# A minibinder on the surface of UPF0301 protein TBC1_12681

The surface this binder covers is a patchwork of loops, strands and helical turns, mixing hydrophobic and charged side chains. It belongs to UPF0301 protein TBC1_12681 from Bacteroidota. The 66-residue binder consists of an N-terminal loop and two helices.

Target: MEPIKIKPLAGRILISVPFLQDFYFRKSVVLLADHSEEGSFGIIINKPVDVKLSDVAVDFAGFDAPVYLGGPVKTDSLFFIHTRPDIIDDGVKILEGLYWGGNIETVKTLIREKRLSREDIRFFVGYAGWMANQLDQELEENSWVVSMTDLNQIIKTNPVDLWNQTLRKLGREYKLWVNYPPDPLMN

Starting binder and first baseline: QKNPEGHYSAKDIRDKIILKLIILRSMVKDMIEEVSESGSEDSEEYIEILEAFSEAIDKIIEKLIQ

Backbone model:
Amino acid sequence: MEPIKIKPLAGRILISVPFLQDFYFRKSVVLLADHSEEGSFGIIINKPVDVKLSDVAVDFAGFDAPVYLGGPVKTDSLFFIHTRPDIIDDGVKILEGLYWGGNIETVKTLIREKRLSREDIRFFVGYAGWMANQLDQELEENSWVVSMTDLNQIIKTNPVDLWNQTLRKLGREYKLWVNYPPDPLMN
Amino acid sequence: QKNPEGHYSAKDIRDKIILKLIILRSMVKDMIEEVSESGSEDSEEYIEILEAFSEAIDKIIEKLIQ
């Protein structure tokens, strides 16, 4: 009896399978921000880069938030998620307590006025995007496992542990993927 | 086709260069991990070369940040 597969939706995560070897997506966890007939987009949440926001964006001088590798699309831009819809307008809710984007001029002002802490917001270089039907096709090819998530998993899990942890939570079959080294005998 | 909103576009060529360099450095670090997992006899030699490359990228980034 096959378990019911979870469908992609905003606020759910895509967990890459071990055989996905692409630089961006190997051992990745992608938080979906949107999924519709027109396509999907999201952000890789488990790949920090070793720089601070203040180092890569002059408009954010003095804000020492870590930066993450978000995906291969628009890599000359920074994207963000945040937990402060009370003070950052124009964000899109992606799950309870978590918002995609918002008014960047408001964010700049809040940072200058020290009304936003680095725990309230995360920045990403680029994003992950799928054309119409592309993600559905990749799911049919078993490139991803879709899972539910919540705010605590996203903000409190150490990024280096997230891929392993999400797989282990899915059950015994997926735990084998975490501990299974590449086998030259192909199984 | 839908573009995400609420982003910050790097406008200064300095910022654009830095963003490209951190991606390149991330690629180098990913290669180091892949070589470490490969079991190759030459893994230590390859890792030394890739680490030197990563450090060179770091120095360029630091110079651009000042």

Every structure and binding outcome here is computed rather than measured.

## Asn3Gln, Ser9His, Ala10Ser

How does this design stack up against the baseline on predicted binding?

Result: Ahead of it, so it becomes the baseline. In the binder's loop, Gln3 gains a hydrogen bond to target Lys74. His9 still bonds to target Ser77 and adds the backbone of Asp76, which position 10 releases. These polar contacts may help, though no change is tested alone.

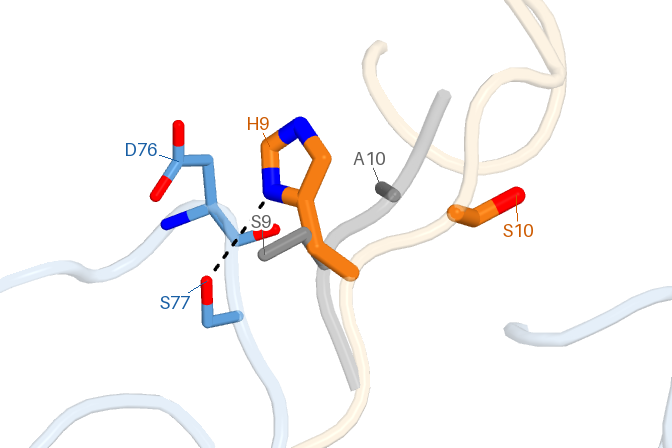
Ser9His and Ala10Ser beside target Asp76 and Ser77, with old side chains gray, new ones orange and target residues blue. Here and below, any dashes link polar atoms that lie close in one sampled model; a bond that most other predictions lack is treated as absent in the text.

## Leu19Ile, Ile22Ala, Met27Glu

Do these changes improve predicted binding?

Result: No, they make it worse. On the binder's first helix, Ala22 and Glu27 keep their partners, but Ile19 loses target Asp76. Its branched shape may fit less well than leucine.

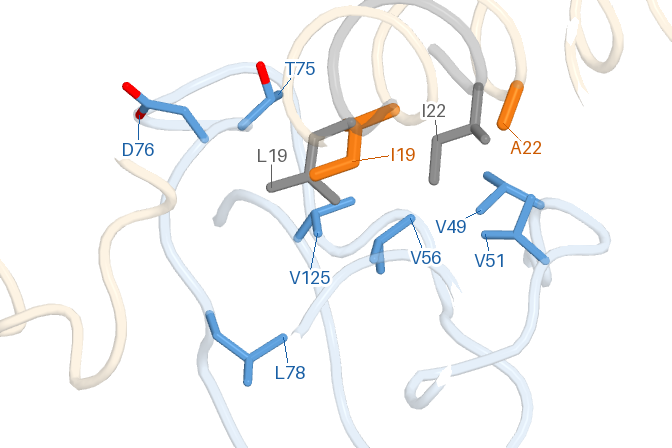
Leu19Ile and Ile22Ala near target Val49, Val51, Val56 and Val125.

## Asp15Met, Ile22Met, Ile23Asn

Is this trio expected to harm or help the complex?

Result: Harm it greatly. In the baseline, binder Asp15 hydrogen-bonds to the backbone of target Val58, while Ile22 and Ile23 cover target valines. Methionine cannot replace that bond, and asparagine suits a greasy surface poorly. The variant finds no reliable placement, so these explanations are tentative.

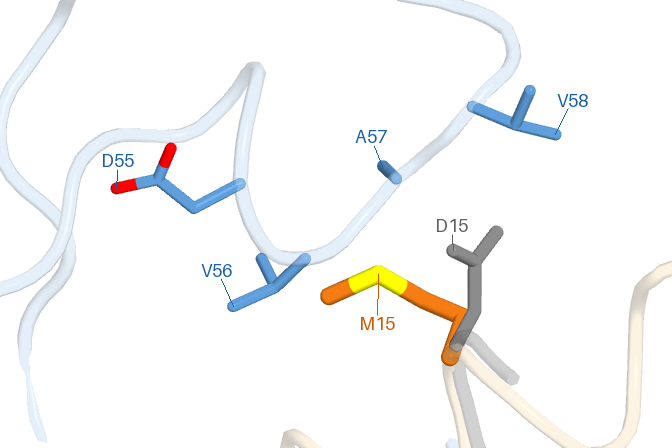
Asp15Met, overlaid on the baseline pose, beside target Asp55 through Val58.

## Glu5Leu, Tyr8Pro, Leu19Glu, Glu34Phe

Would this design be a step backward in the model?

Result: Yes, predicted binding worsens sharply and the binder shifts. Its Tyr8 normally nestles among target Phe60, Leu78 and Ile104, hydrogen-bonding to Asp59 and pairing backbones with Leu78. Pro8, lacking both the aromatic ring and an amide hydrogen, loses all this. Binder Glu19 also leaves the target's valines for Thr75.

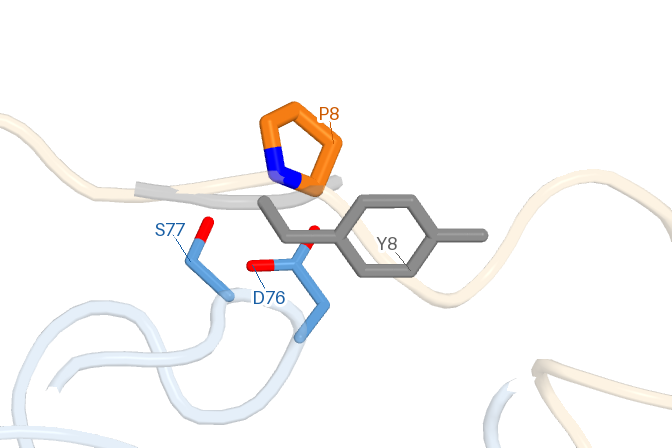
Tyr8Pro near target Asp76 and Ser77, with the old binder overlaid on the new pose.

## Lys2Pro, Glu5Leu, Ile22Leu, Glu37Arg

What is the computed outcome here?

Result: Impaired binding. Binder Pro2 gives up a salt bridge to target Asp34. Binder Arg37 replaces bridges to target Arg26 and Lys27 with a like charge near Arg26, so electrostatics is a plausible cause.

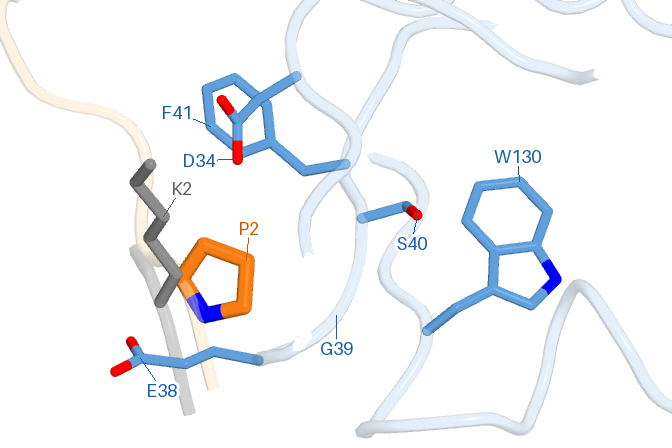
Lys2Pro near target Asp34, Glu38 and Phe41.

## Arg14Asn, Ser26Val, Ile65Arg

Is this variant expected to keep, gain or lose binding?

Result: Likely to keep it, and the baseline stays. Binder position 14 loses its hydrogen bond to the backbone of target Asp55, while Arg65, on the second helix, makes one, perhaps compensating. Binder Val26 adds contact with target Val49.

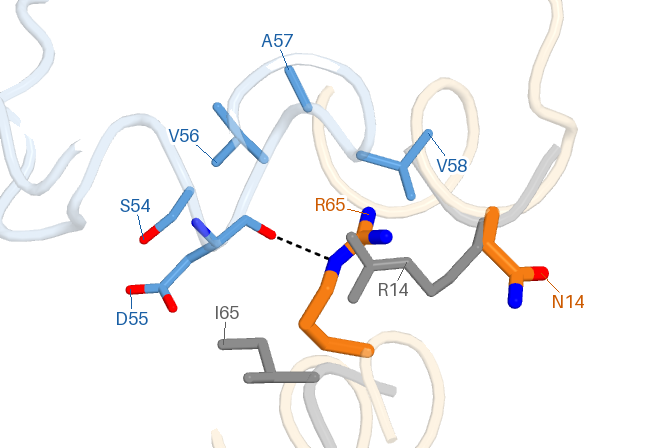
Ile65Arg and Arg14Asn around target Asp55.

## Ile18Leu, Lys29Asp, Asp30Glu, Glu37Met

Where does this design stand against the baseline on modelled binding?

Result: Roughly level, and it is not adopted. Binder Leu18 still touches target Val56, and Glu30 preserves the bridge to target Arg26. Binder positions 33 and 37 lose their salt bridges, which suggests that those are dispensable.

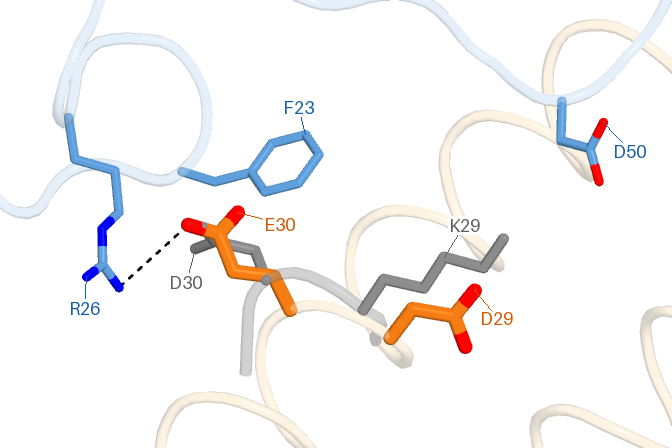
Asp30Glu and Lys29Asp near target Phe23, Arg26 and Asp50.

## Lys2Asp, Gln3Asp, His9Arg, Ser26Leu

Does this set improve predicted binding?

Result: No, it weakens it. Binder Asp2 puts negative charge near target Asp34 and Glu38, and Asp3 drops the bond to target Lys74. Binder Arg9 bridges to target Asp76 but forfeits histidine's hydrogen bonds, apparently too little compensation.

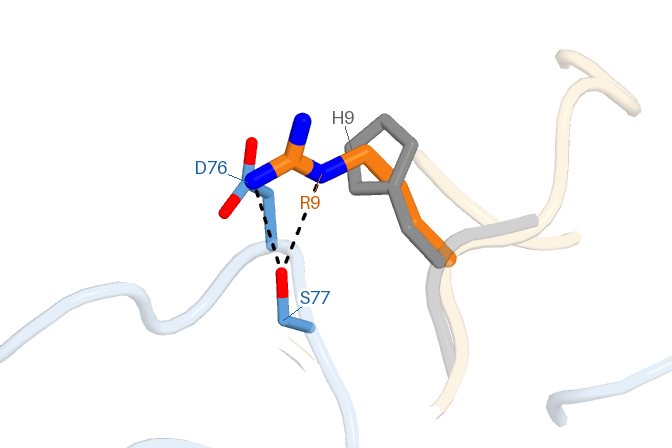
His9Arg beside target Asp76 and Ser77.

## Gln3Asp, Asp15Lys, Ser26Leu

Are these changes predicted to be harmful or helpful?

Result: Harmful. This time binder Asp3 bridges to target Lys74, and Leu26 extends its hydrophobic contacts. But binder Lys15 trades the backbone of target Val58 for that of Asp55, possibly loosening the hold on this stretch.

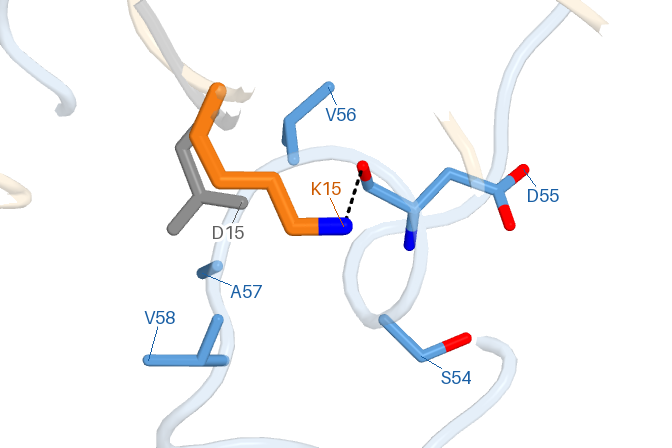
Asp15Lys beside target Asp55 through Val58.

## Glu5Asp, Asp15Asn, Leu19Phe

Would these changes set the binder back?

Result: Yes, modelled binding worsens. Binder Asp5 loses a backbone bond to target Trp100, and Phe19 reaches target Leu78 while binder Ile23 loses Val125. Binder Asn15 only grazes target Val56, suggesting that aspartate's charge matters as well as its size.

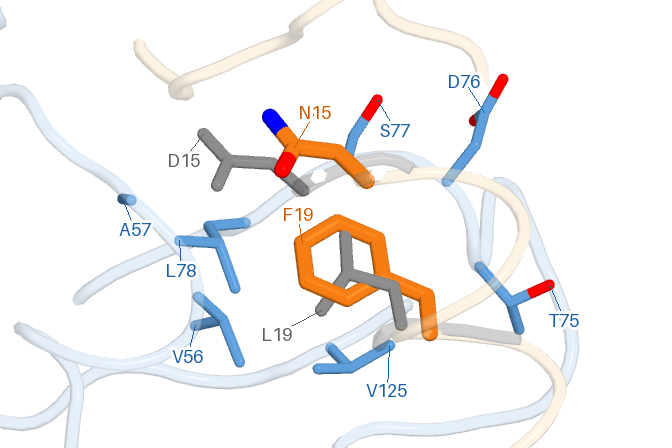
Leu19Phe and Asp15Asn near target Val56, Leu78 and Val125.

## Pro4Glu, Gly6Tyr, Leu19Ile, Asp30Gly

How would you characterise the predicted outcome?

Result: Impaired binding. Binder Glu4 bridges to target Lys74 but abandons proline's seat among Phe41, Phe79, Trp100 and Tyr127. Binder Ile19 loses target Asp76 and Val125, and Gly30 loses Phe23 and Arg26. Binder Tyr6's new contacts around target Trp100 apparently cannot repay this.

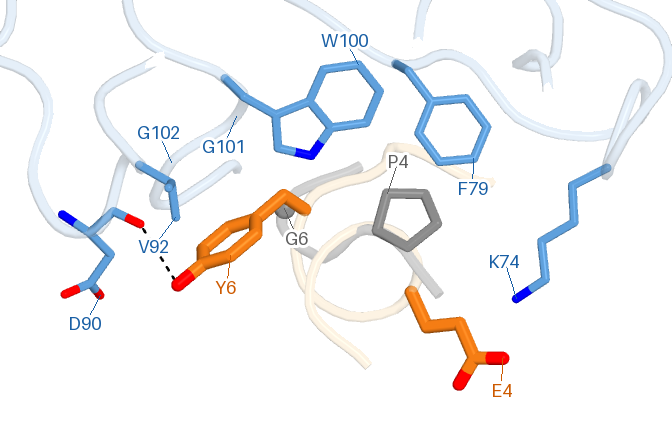
Gly6Tyr and Pro4Glu near target Lys74, Phe79 and Trp100.

## Lys2Gln, Gly6Leu, Arg25Pro, Asp30Thr

Should we expect binding to be kept, gained or lost?

Result: Likely lost, by a wide margin. Binder positions 2 and 30 lose their bridges to target Asp34 and Arg26. Binder Pro25 removes arginine's bonds to the backbone of target Val49 and Asp50, and may distort the first helix.

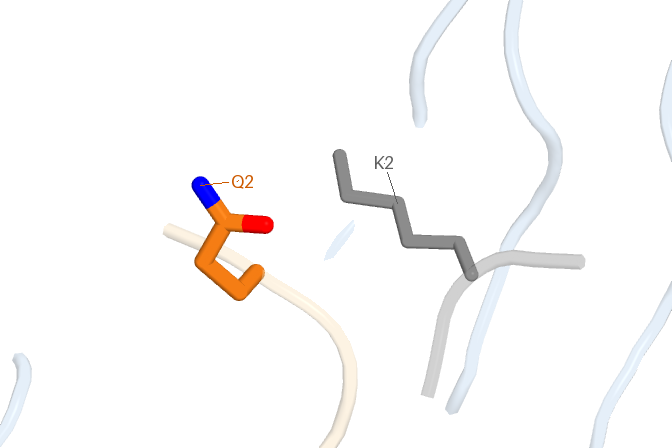
Lys2Gln, with the old binder overlaid on the new pose and no target residue near enough to draw.

## Gly6Val, Tyr8His, Asp30Leu, Glu33Phe

How does this variant compare with the baseline in the model?

Result: Far behind it. Of tyrosine's partners, binder His8 retains only target Leu78; its smaller, more polar ring probably fills the site poorly. Binder Leu30 and Phe33 merely rest against target Arg26, where acids formed salt bridges.

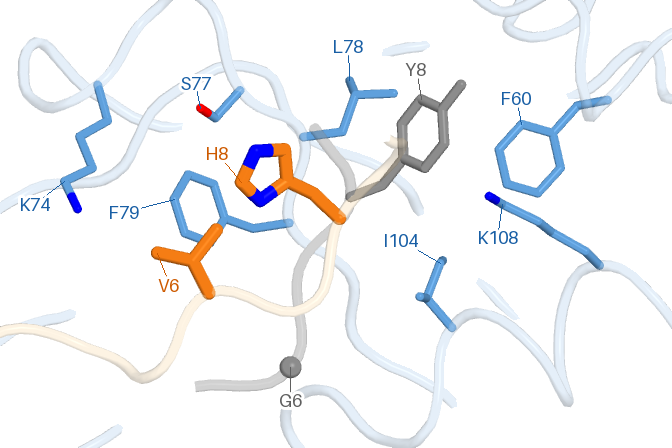
Tyr8His and Gly6Val near target Phe60, Leu78, Phe79 and Ile104.

## Glu5Lys, Tyr8Ile, Asp30Asn, Glu33Arg

Is binding predicted to improve?

Result: No, it becomes much worse. Binder Ile8 keeps hydrophobic packing and backbone pairing but loses the bond to target Asp59, and neighbouring His9 lets go. Binder Asn30 cannot form a salt bridge with target Arg26, and Arg33 likely repels it. Either region could be responsible.

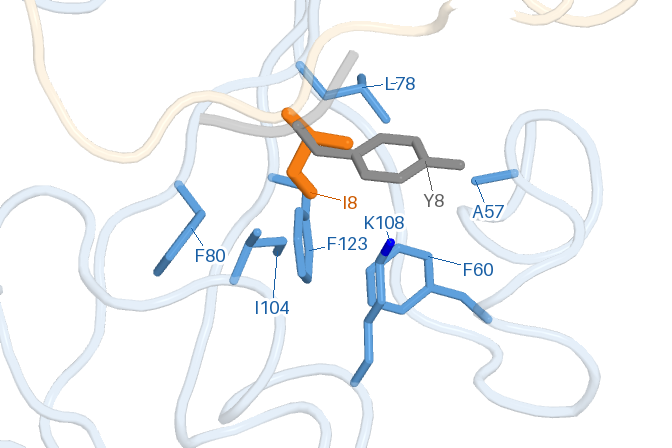
Tyr8Ile among target Phe60, Leu78, Phe80 and Ile104.

## Lys16Arg, Ile22Ala, Glu33Asp, Glu34Met

Do these changes harm or help the modelled complex?

Result: They help, and this design becomes the baseline. Binder Ala22 still touches target Val49 and Val51, so alanine need not explain the earlier setback. Binder Met34 now lies against target Arg26, Asp33 loses its bridges, and Arg16 just brushes target Asp76. Farther away, binder His7 gains bonds to the backbone of target Leu78 and Phe80. Some weaker designs also have the Leu78 bond, so the contacts do not fully explain the gain.

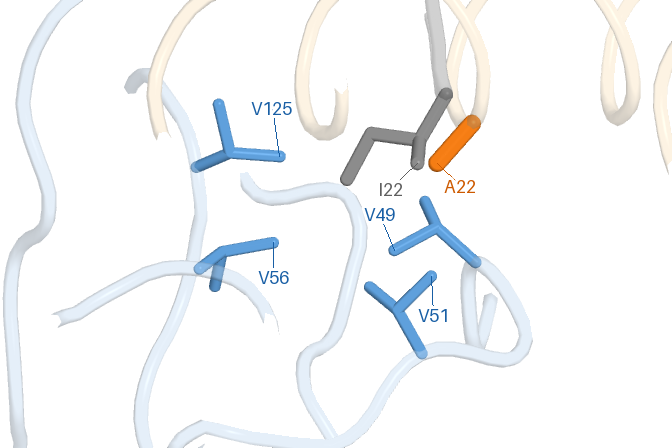
Ile22Ala near target Val49, Val51 and Val56.

## What the target wants

That last design is the best overall, with better predicted binding than the start. It carries Asn3Gln, Ser9His, Ala10Ser, Lys16Arg, Ile22Ala, Glu33Asp and Glu34Met.

Final binder: QKQPEGHYHSKDIRDRIILKLAILRSMVKDMIDMVSESGSEDSEEYIEILEAFSEAIDKIIEKLIQ

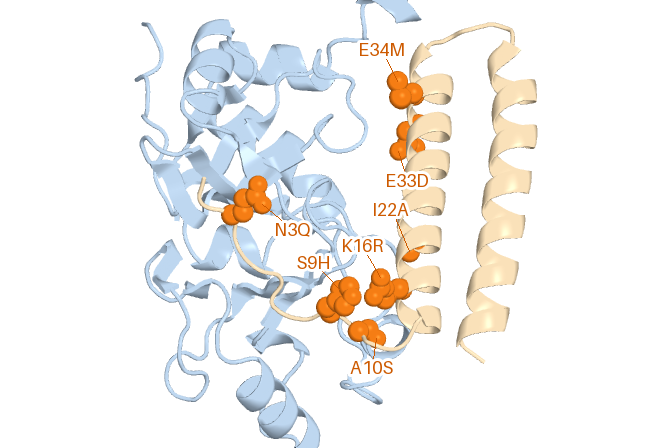
The final complex, target pale blue and binder pale orange, with side chains that differ from the start as orange spheres.

Because changes always come in groups, each preference is an inference. In the binder's loop, the predictions favor Pro4 against the target's aromatic cluster, with His7 and His9 supplying hydrogen bonds. Above all they favor Tyr8, which combines hydrophobic packing with a bond to target Asp59; every design replacing it falls far behind.

Along the binder's first helix, they favor Asp15 at the backbone of target Val58, Leu19 and Ile23 on the target's valines, Arg25 at the backbone of target Val49 and Asp50, and an acid at position 30 facing target Arg26. Position 22 can be as small as alanine, and the bridges from positions 33 and 37 appear optional.

The predictions argue against proline within that helix, polar residues at binder positions 19 and 23, positive charge facing target Arg26, and negative charge beside target Asp34.